Client: The target is ribonuclease VapC from Alphaproteobacteria, with this sequence: MTRYLLDTNALSILAPAAREPDQRSKAFQQWALDRHENLFLSAVTLTEVQSGISRLHRKRAHKRAQVLEDWLDSVIQIYDARIYALTTEIALETGRLVDRAAGAGADPGFEDAAIAATAATEGMTVVTSNTRHFKHFGVPFITPPD

The starting minibinder is: HLTPRQKLVRKLVKRLKERFPNGNPIVKMYAVYYMKNIFRAYEELGVSDEKTYEIIKSHIDGSKNPEEVLEALTKEYEEAIAQ

Modelled complex:
Amino acid sequence: MTRYLLDTNALSILAPAAREPDQRSKAFQQWALDRHENLFLSAVTLTEVQSGISRLHRKRAHKRAQVLEDWLDSVIQIYDARIYALTTEIALETGRLVDRAAGAGADPGFEDAAIAATAATEGMTVVTSNTRHFKHFGVPFITPPD
Amino acid sequence: HLTPRQKLVRKLVKRLKERFPNGNPIVKMYAVYYMKNIFRAYEELGVSDEKTYEIIKSHIDGSKNPEEVLEALTKEYEEAIAQ
């Protein structure tokens, strides 16, 4: 069975929203529900979500920040062991993938490289819309199904 | 450090996970999200956190799967904010 590592954007599609999700988001939400036992996260994704929450508070968007805080806490409490830490092995692989992408002329962020490294180390396929960056890492990836 | 309300939510999450260990984690994540909203909604109505805890616990205990828990908690929240 294919094991999927959701990137930050893919996880955010599952977050509560004030309005009805569009058709593409609904399709991904259903795809995720159908494959729930094969979905995993990187702790680095939690870093990105928390950074976004802190930025929303700084910009005085406190109500949206609270929604995301509650969502993030629910993710942490439920996903638990499905969240992969940035281990020494994954950290070293992150560095290798950063250099691989740089050699191809790309400049991906640490976070994307760390997610790719987690997937490479753990034998998972990344779910990401950011094909521009992920095509350079040499790890399996798909775009969010619609 | 956890507030008293956060400790109550953690107890409810533990109970949800214990009742439905193989249940859909995405459904459980939404259920947990609604637990927190229910606590806030009932606080505005003057309901104690201890009473709110018992209400949510009864939904977890009375449901046969996490989908029923989520449905019950969604309805609970909607009724609370309509008051």

Consultant: Every structure and outcome discussed here comes from computation, not from measurement.

Client: Is the binder's Y30->E variant predicted to be stronger than the starting design, our baseline?

Consultant: No, far weaker. Y30, in the binder's second helix, lies against target L14 and P16 and hydrogen-bonds to the L14 backbone. Glutamate keeps no stable contact, probably because it is shorter, charged and unable to donate that bond. The baseline stays.

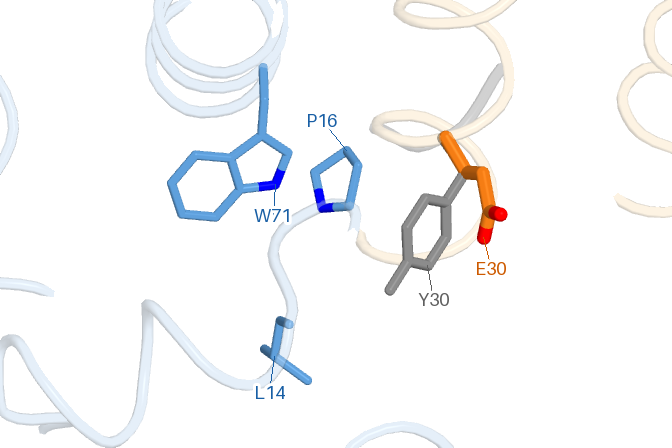
Y30->E beside target L14, P16 and W71, with the old side chain gray, the new one orange and target residues blue. Dashes in these pictures mark polar contacts in a single prediction; some don't hold up in repeat predictions, and the text doesn't count them.

Client: How's predicted binding affected by Y33->F?

Consultant: It isn't, really. Y33, a turn further along that helix, rests against target P16, V67 and D70. Phenylalanine keeps those contacts and adds target W71, suggesting that the ring does the work and the hydroxyl is dispensable. With no clear gain, tyrosine stays.

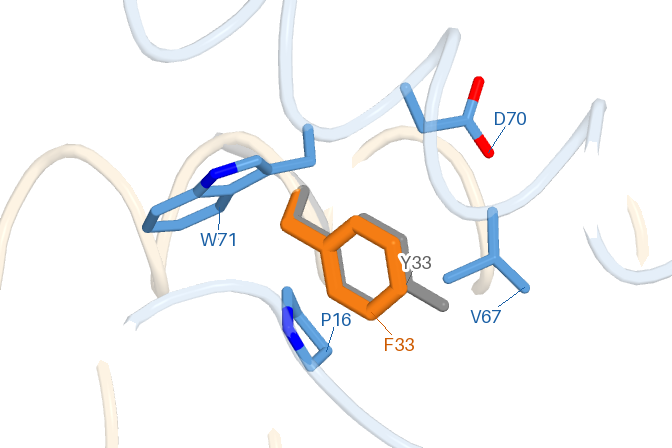
Y33->F with target P16, V67, D70 and W71.

Client: Categorise Y30->L: is it expected to be affinity-enhancing, affinity-reducing or affinity-neutral?

Consultant: Affinity-reducing, by a large predicted margin. Leucine touches target P16 and W71 but loses L14, including the backbone hydrogen bond. Taken with the glutamate result, this suggests that hydrophobic contact alone cannot replace tyrosine's reach and hydroxyl. We keep Y30.

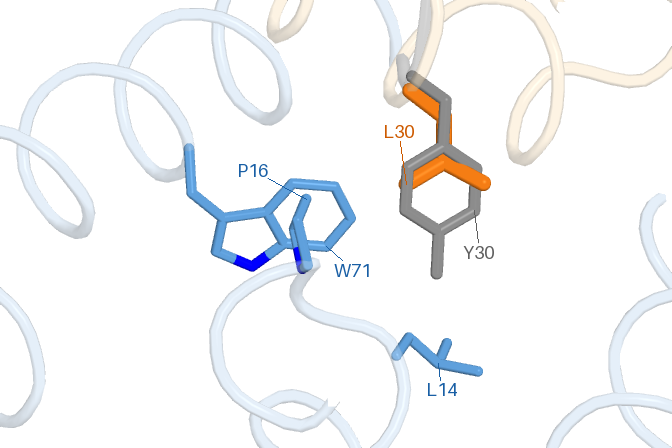
Y30->L with target L14, P16 and W71.

Client: Does the K36->V candidate bind more strongly than the baseline?

Consultant: No, it is predicted to be weaker. K36, in the binder's second helix, meets two target aspartates, hydrogen-bonding to the D70 backbone and forming a salt bridge with D73. Valine merely rests against D70. A short, nonpolar side chain seems poorly suited to this acidic patch, so lysine stays.

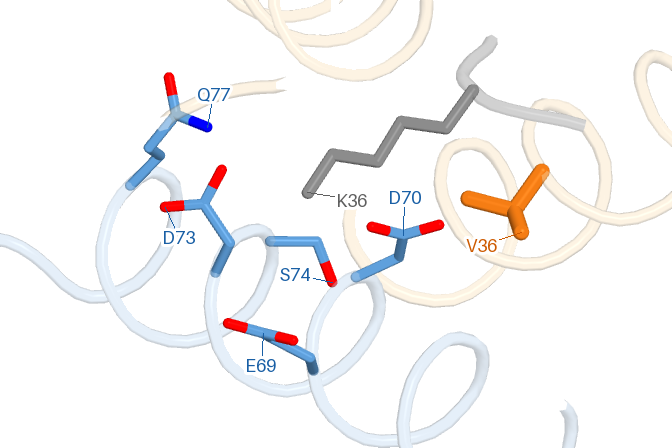
K36->V amid target residues including D70, D73 and S74.

Client: What does K17->N do to binding?

Consultant: It sharply weakens predicted binding. From the binder's first helix, K17 hydrogen-bonds to the backbone of target Q77, lies along I78 and pairs with the charge of D80. Asparagine only grazes I78, and is probably too short to span the gap. Those contacts fade together, so this candidate cannot tell us which matters most. K17 stays.

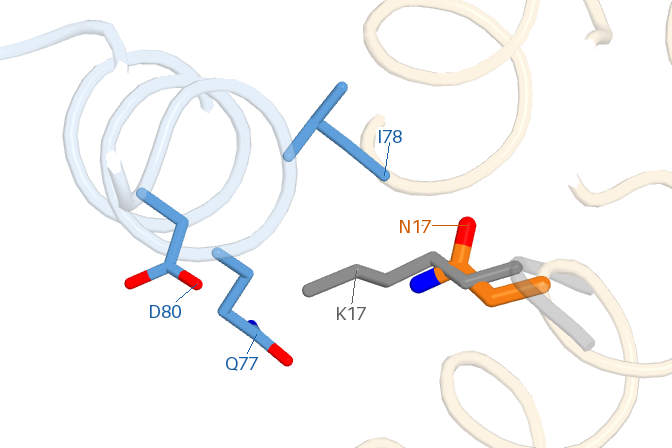
K17->N with target Q77, I78 and D80.

Client: How would you categorise N37->R?

Consultant: Strongly affinity-enhancing in the predictions. N37, in the binder's second helix, has no persistent contact with the target. Arginine reaches target D70, lying against it and forming a salt bridge, and hydrogen-bonds to Q66. A long, positive side chain apparently puts an idle position to work on the acidic patch. This candidate becomes the baseline.

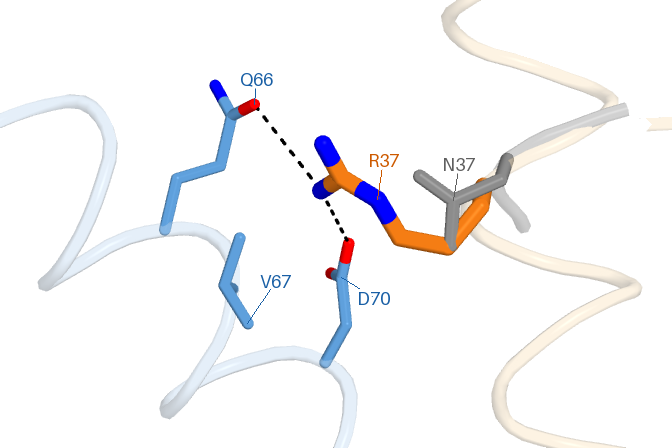
N37->R with target Q66, V67 and D70.

Client: Is R37->K a stronger binder than that new baseline?

Consultant: No, it is modelled as far weaker. Lysine keeps the charge but loses the hold on target Q66 and D70, and a salt bridge regained between binder K17 and target D80 does not compensate. Arginine's longer reach and broad hydrogen-bonding group probably matter beyond charge alone. R37 carries forward.

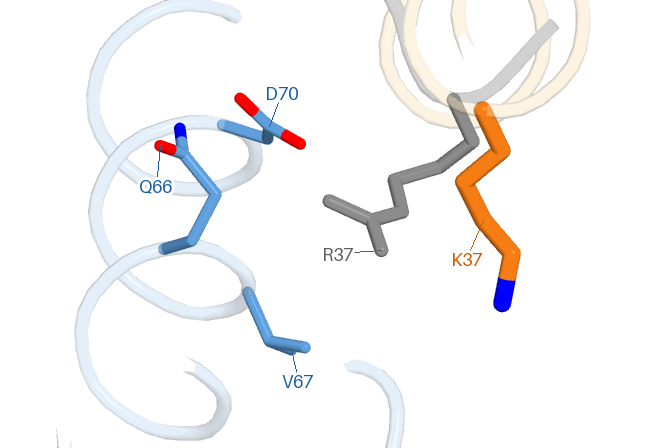
R37->K with target Q66, V67 and D70.

Client: With R37 in place, how's binding affected by Y33->F?

Consultant: Hardly at all, by prediction. In this baseline, tyrosine already touches target W71 along with P16, V67 and D70, and phenylalanine meets the same residues. The hydroxyl again seems optional, and the baseline is unchanged.

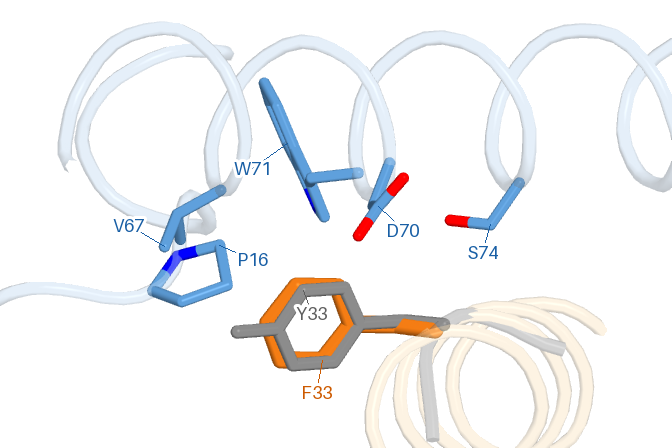
Y33->F with target P16, V67, D70, W71 and S74.

Client: Does P25->L count as enhancing, reducing or neutral for predicted affinity?

Consultant: Enhancing. P25, at the start of the binder's second helix, touches only target H36 in the baseline. Leucine keeps that contact, extends to target I78, Y79 and R82, and hydrogen-bonds to H36 through its own backbone. Its larger nonpolar side chain plausibly covers this surface better, and replacing proline also frees a backbone NH.

Elsewhere, binder I26 gains target Y79 and binder K17 regains target D80, while binder R37 loses its hydrogen bond to target Q66, so the benefit may not be entirely local. The baseline now carries N37->R + P25->L.

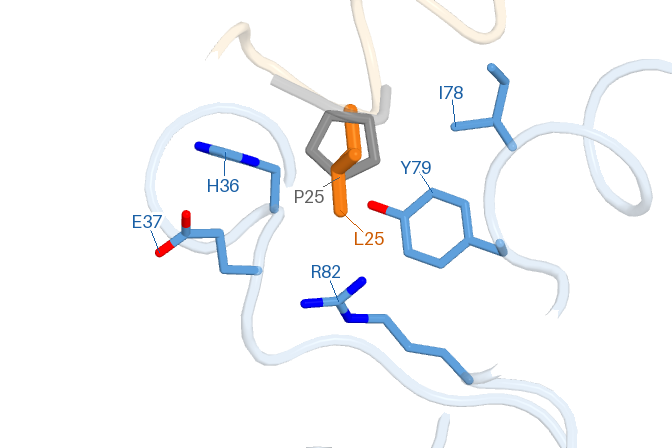
P25->L with target H36, E37, I78, Y79 and R82.

Client: Is the G23->N variant expected to bind more tightly than this baseline?

Consultant: No, about equally. Position 23 sits in a binder loop, where glycine and asparagine alike just brush target H36. The added amide finds no partner on the target, and glycine stays.

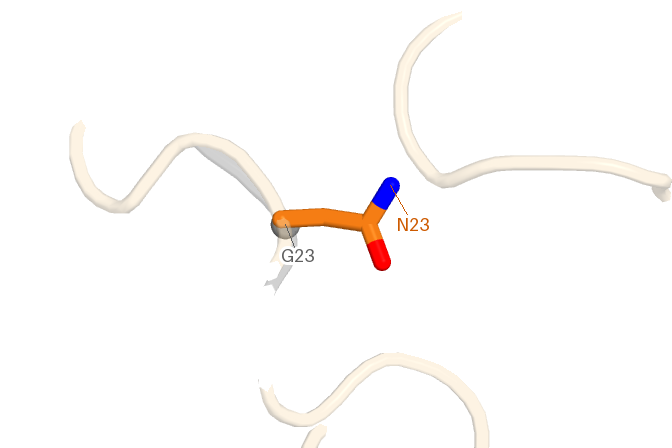
G23->N, with no target residue near enough to be drawn.

Client: How does binding respond to R10->N?

Consultant: The prediction barely moves. R10, in the binder's first helix, leans on target Q77 and hydrogen-bonds to it; asparagine keeps just a hydrogen bond. Binder K36 gains contact with target S74 and a hydrogen bond to Q77, while the salt bridges from binder K17 and K36 to target D80 and D73 disappear. These shifts may offset each other. We keep R10.

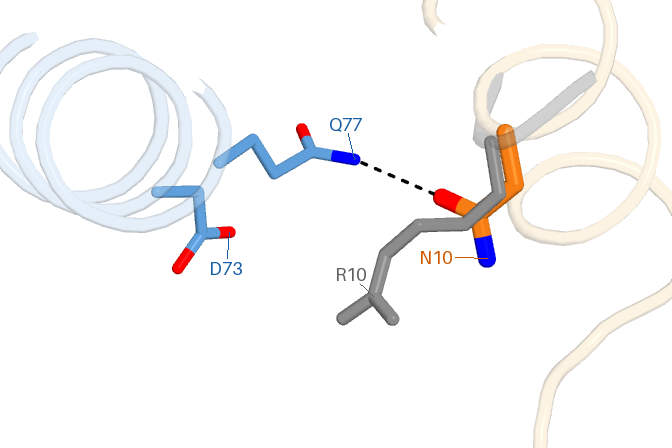
R10->N with target D73 and Q77.

Client: Which category fits P4->K?

Consultant: Affinity-neutral, as computed. Neither residue makes lasting contact with the target from this spot early in the binder's first helix, so the extra charge has no evident partner. Binder R10 loses its hydrogen bond to target Q77 at no apparent cost. Proline stays.

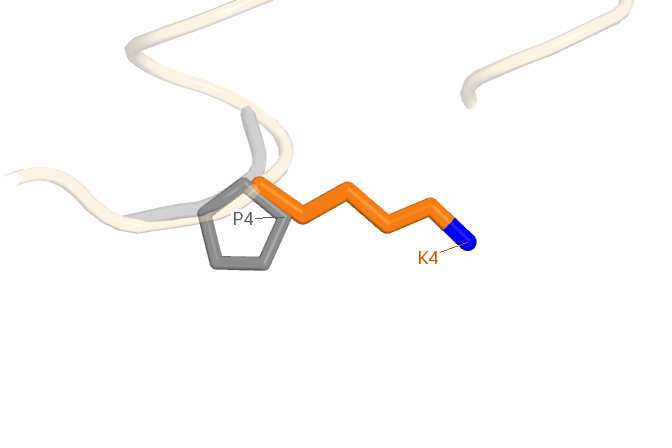
P4->K, with no target residue close enough to show.

Client: With both L25 and R37 present, does Y33->F make a stronger binder?

Consultant: No, it is predicted to be equivalent. Either ring sits against target P16, V67, D70 and W71. The salt bridge from binder K17 to target D80 drops out, hinting that it is not essential. The baseline keeps tyrosine.

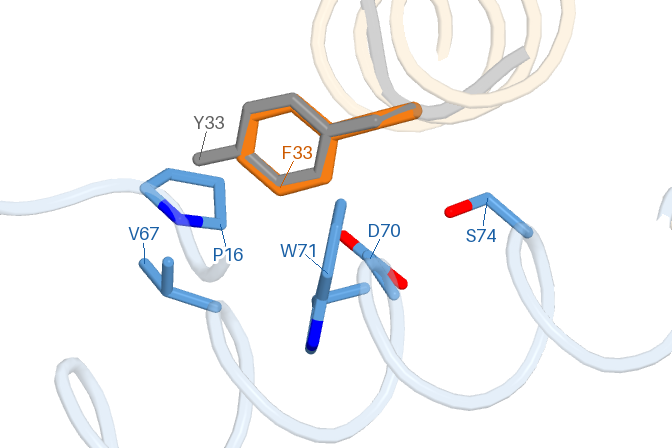
Y33->F among target P16, V67, D70, W71 and S74.

Client: How's modelled binding affected by N24->T?

Consultant: Not appreciably. N24, in the binder's loop, touches target H36 and hydrogen-bonds to the backbone of target L33. Threonine retains only the H36 contact, which suggests that this particular hydrogen bond contributes little overall. N24 remains.

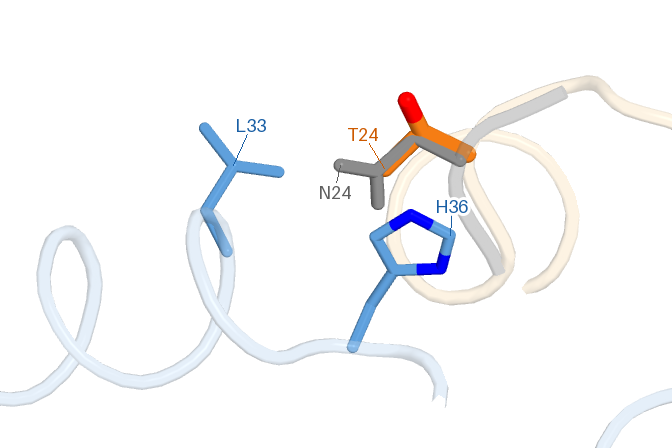
N24->T with target L33 and H36.

Client: Categorise M29->Y for me.

Consultant: It is predicted to be affinity-neutral. M29, in the binder's second helix, nestles against target S74, V75 and I78, and its backbone hydrogen-bonds to S74. Tyrosine loses that bond but adds target W71 and Y79. Binder Y30 and R37 gain links to target P16 and Q66, while binder K17 and I26 lose theirs to target D80 and Y79. There seems to be room for a ring but no net reward, so methionine stays.

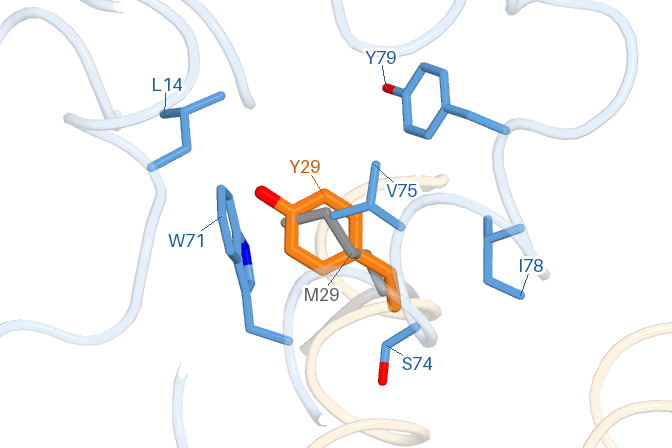
M29->Y with target L14, W71, S74, V75, I78 and Y79.

Client: Is the R40->H candidate predicted to be stronger than the baseline?

Consultant: No, equivalent. R40, further along the binder's second helix, touches target Q66 and forms a salt bridge with D70. Histidine keeps Q66 and hydrogen-bonds to D70 instead, while binder R37 recovers its hydrogen bond to Q66. A polar contact may suffice with R37 nearby. The swap is not adopted.

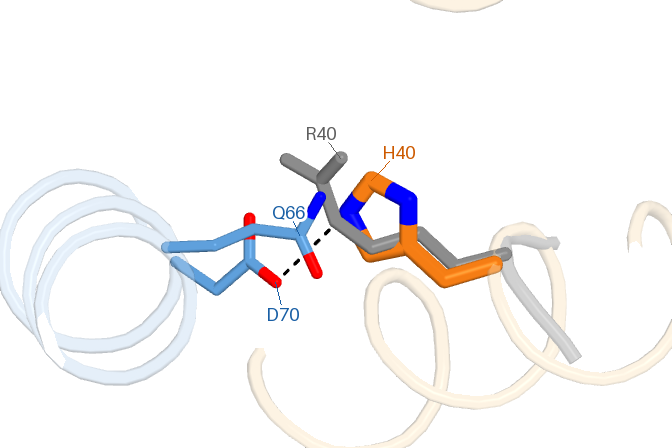
R40->H with target Q66 and D70.

Client: What effect does K36->H have on binding?

Consultant: Essentially none is predicted. Like lysine, the binder's new histidine lies against target D70 and D73, with a hydrogen bond to D73 replacing the salt bridge. Since valine loses D73 and fares worse in the starting design, a polar side chain that reaches across this patch may matter more than a full charge. Lysine stays.

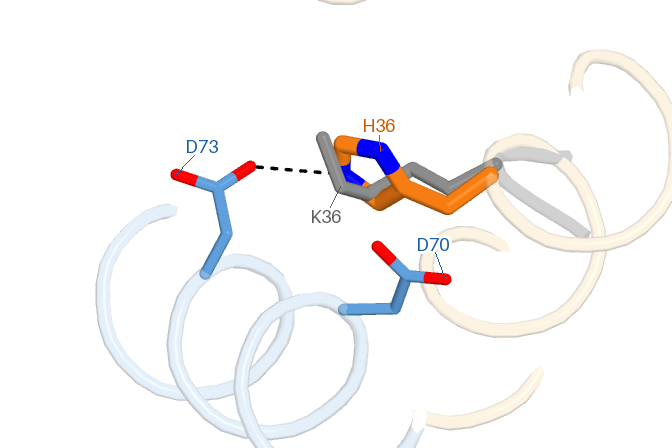
K36->H with target D70 and D73.

Client: Is L25->Y enhancing, reducing or neutral for computed affinity?

Consultant: Neutral. Tyrosine preserves leucine's contacts with target H36, I78, Y79 and R82, including the backbone hydrogen bond. It adds a hydrogen bond to R82, while binder K17 loses its salt bridge to target D80. Both residues offer bulk and a backbone NH that proline lacks, which may explain their similar showing. We keep leucine.

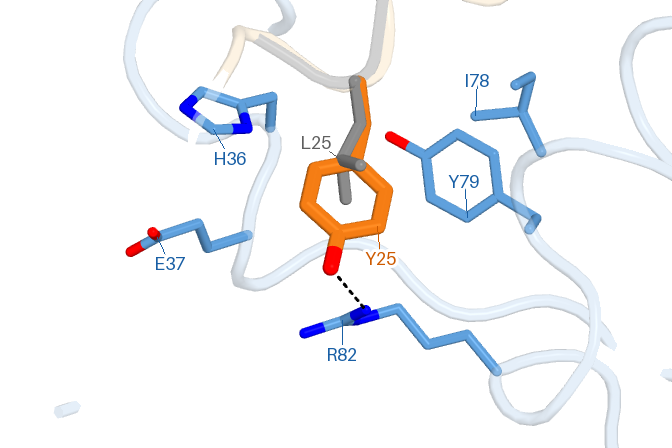
L25->Y with target H36, E37, I78, Y79 and R82.

Client: Does K28->L bind more strongly than the baseline?

Consultant: No, predicted binding is about the same. From the binder's second helix, either side chain rests on target I78, suggesting that lysine contributes through its hydrocarbon stem. Binder R10 loses its hydrogen bond to target Q77, and binder K17 its salt bridge to target D80, without evident penalty. The baseline stands.

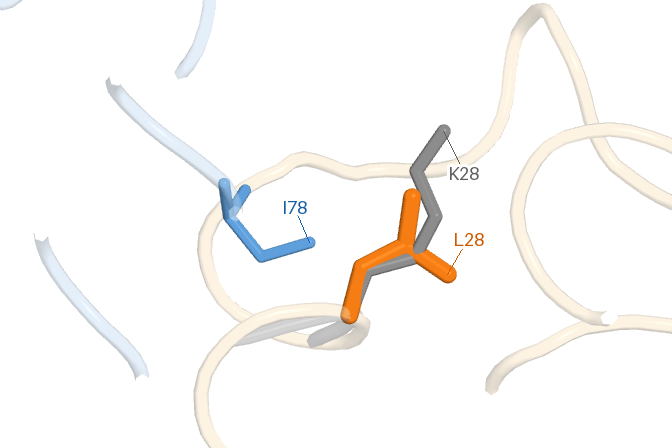
K28->L with target I78.

Client: Which design comes out best overall?

Consultant: The one carrying P25->L + N37->R. It is predicted to bind far better than the starting design, and its interface is modelled with confidence. Its sequence is: HLTPRQKLVRKLVKRLKERFPNGNLIVKMYAVYYMKRIFRAYEELGVSDEKTYEIIKSHIDGSKNPEEVLEALTKEYEEAIAQ

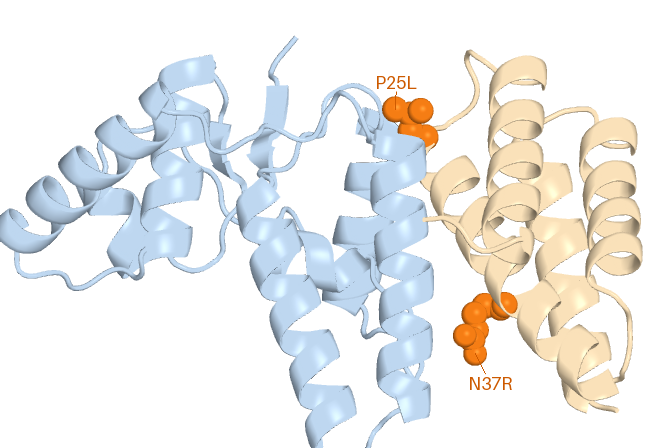
The whole final complex, with the target pale blue, the binder pale orange and the side chains from P25->L + N37->R as orange spheres.

Client: So what does this target want from a binder?

Consultant: The predictions favor a helix that combines nonpolar packing with long polar side chains facing target D70 and D73. On the binder, that means arginine at 37, where asparagine and lysine both fare far worse. Lysine at 36 and arginine at 40 support it, and each tolerates histidine on its own.

For packing, they favor leucine or tyrosine at binder position 25, against target H36, I78 and Y79, methionine or tyrosine at 29, and either tyrosine or phenylalanine at 33. Binder V13, I26 and V32 also line the interface, but no swap tests them. Binder Y30 and K17 look like anchors, probably because they reach the target backbone at L14 and Q77; the salt bridge from K17 to target D80 comes and goes with little consequence.

The predictions argue against glutamate or leucine at binder position 30, asparagine at 17, valine at 36 and proline at 25, and against treating lysine as a stand-in for arginine at 37.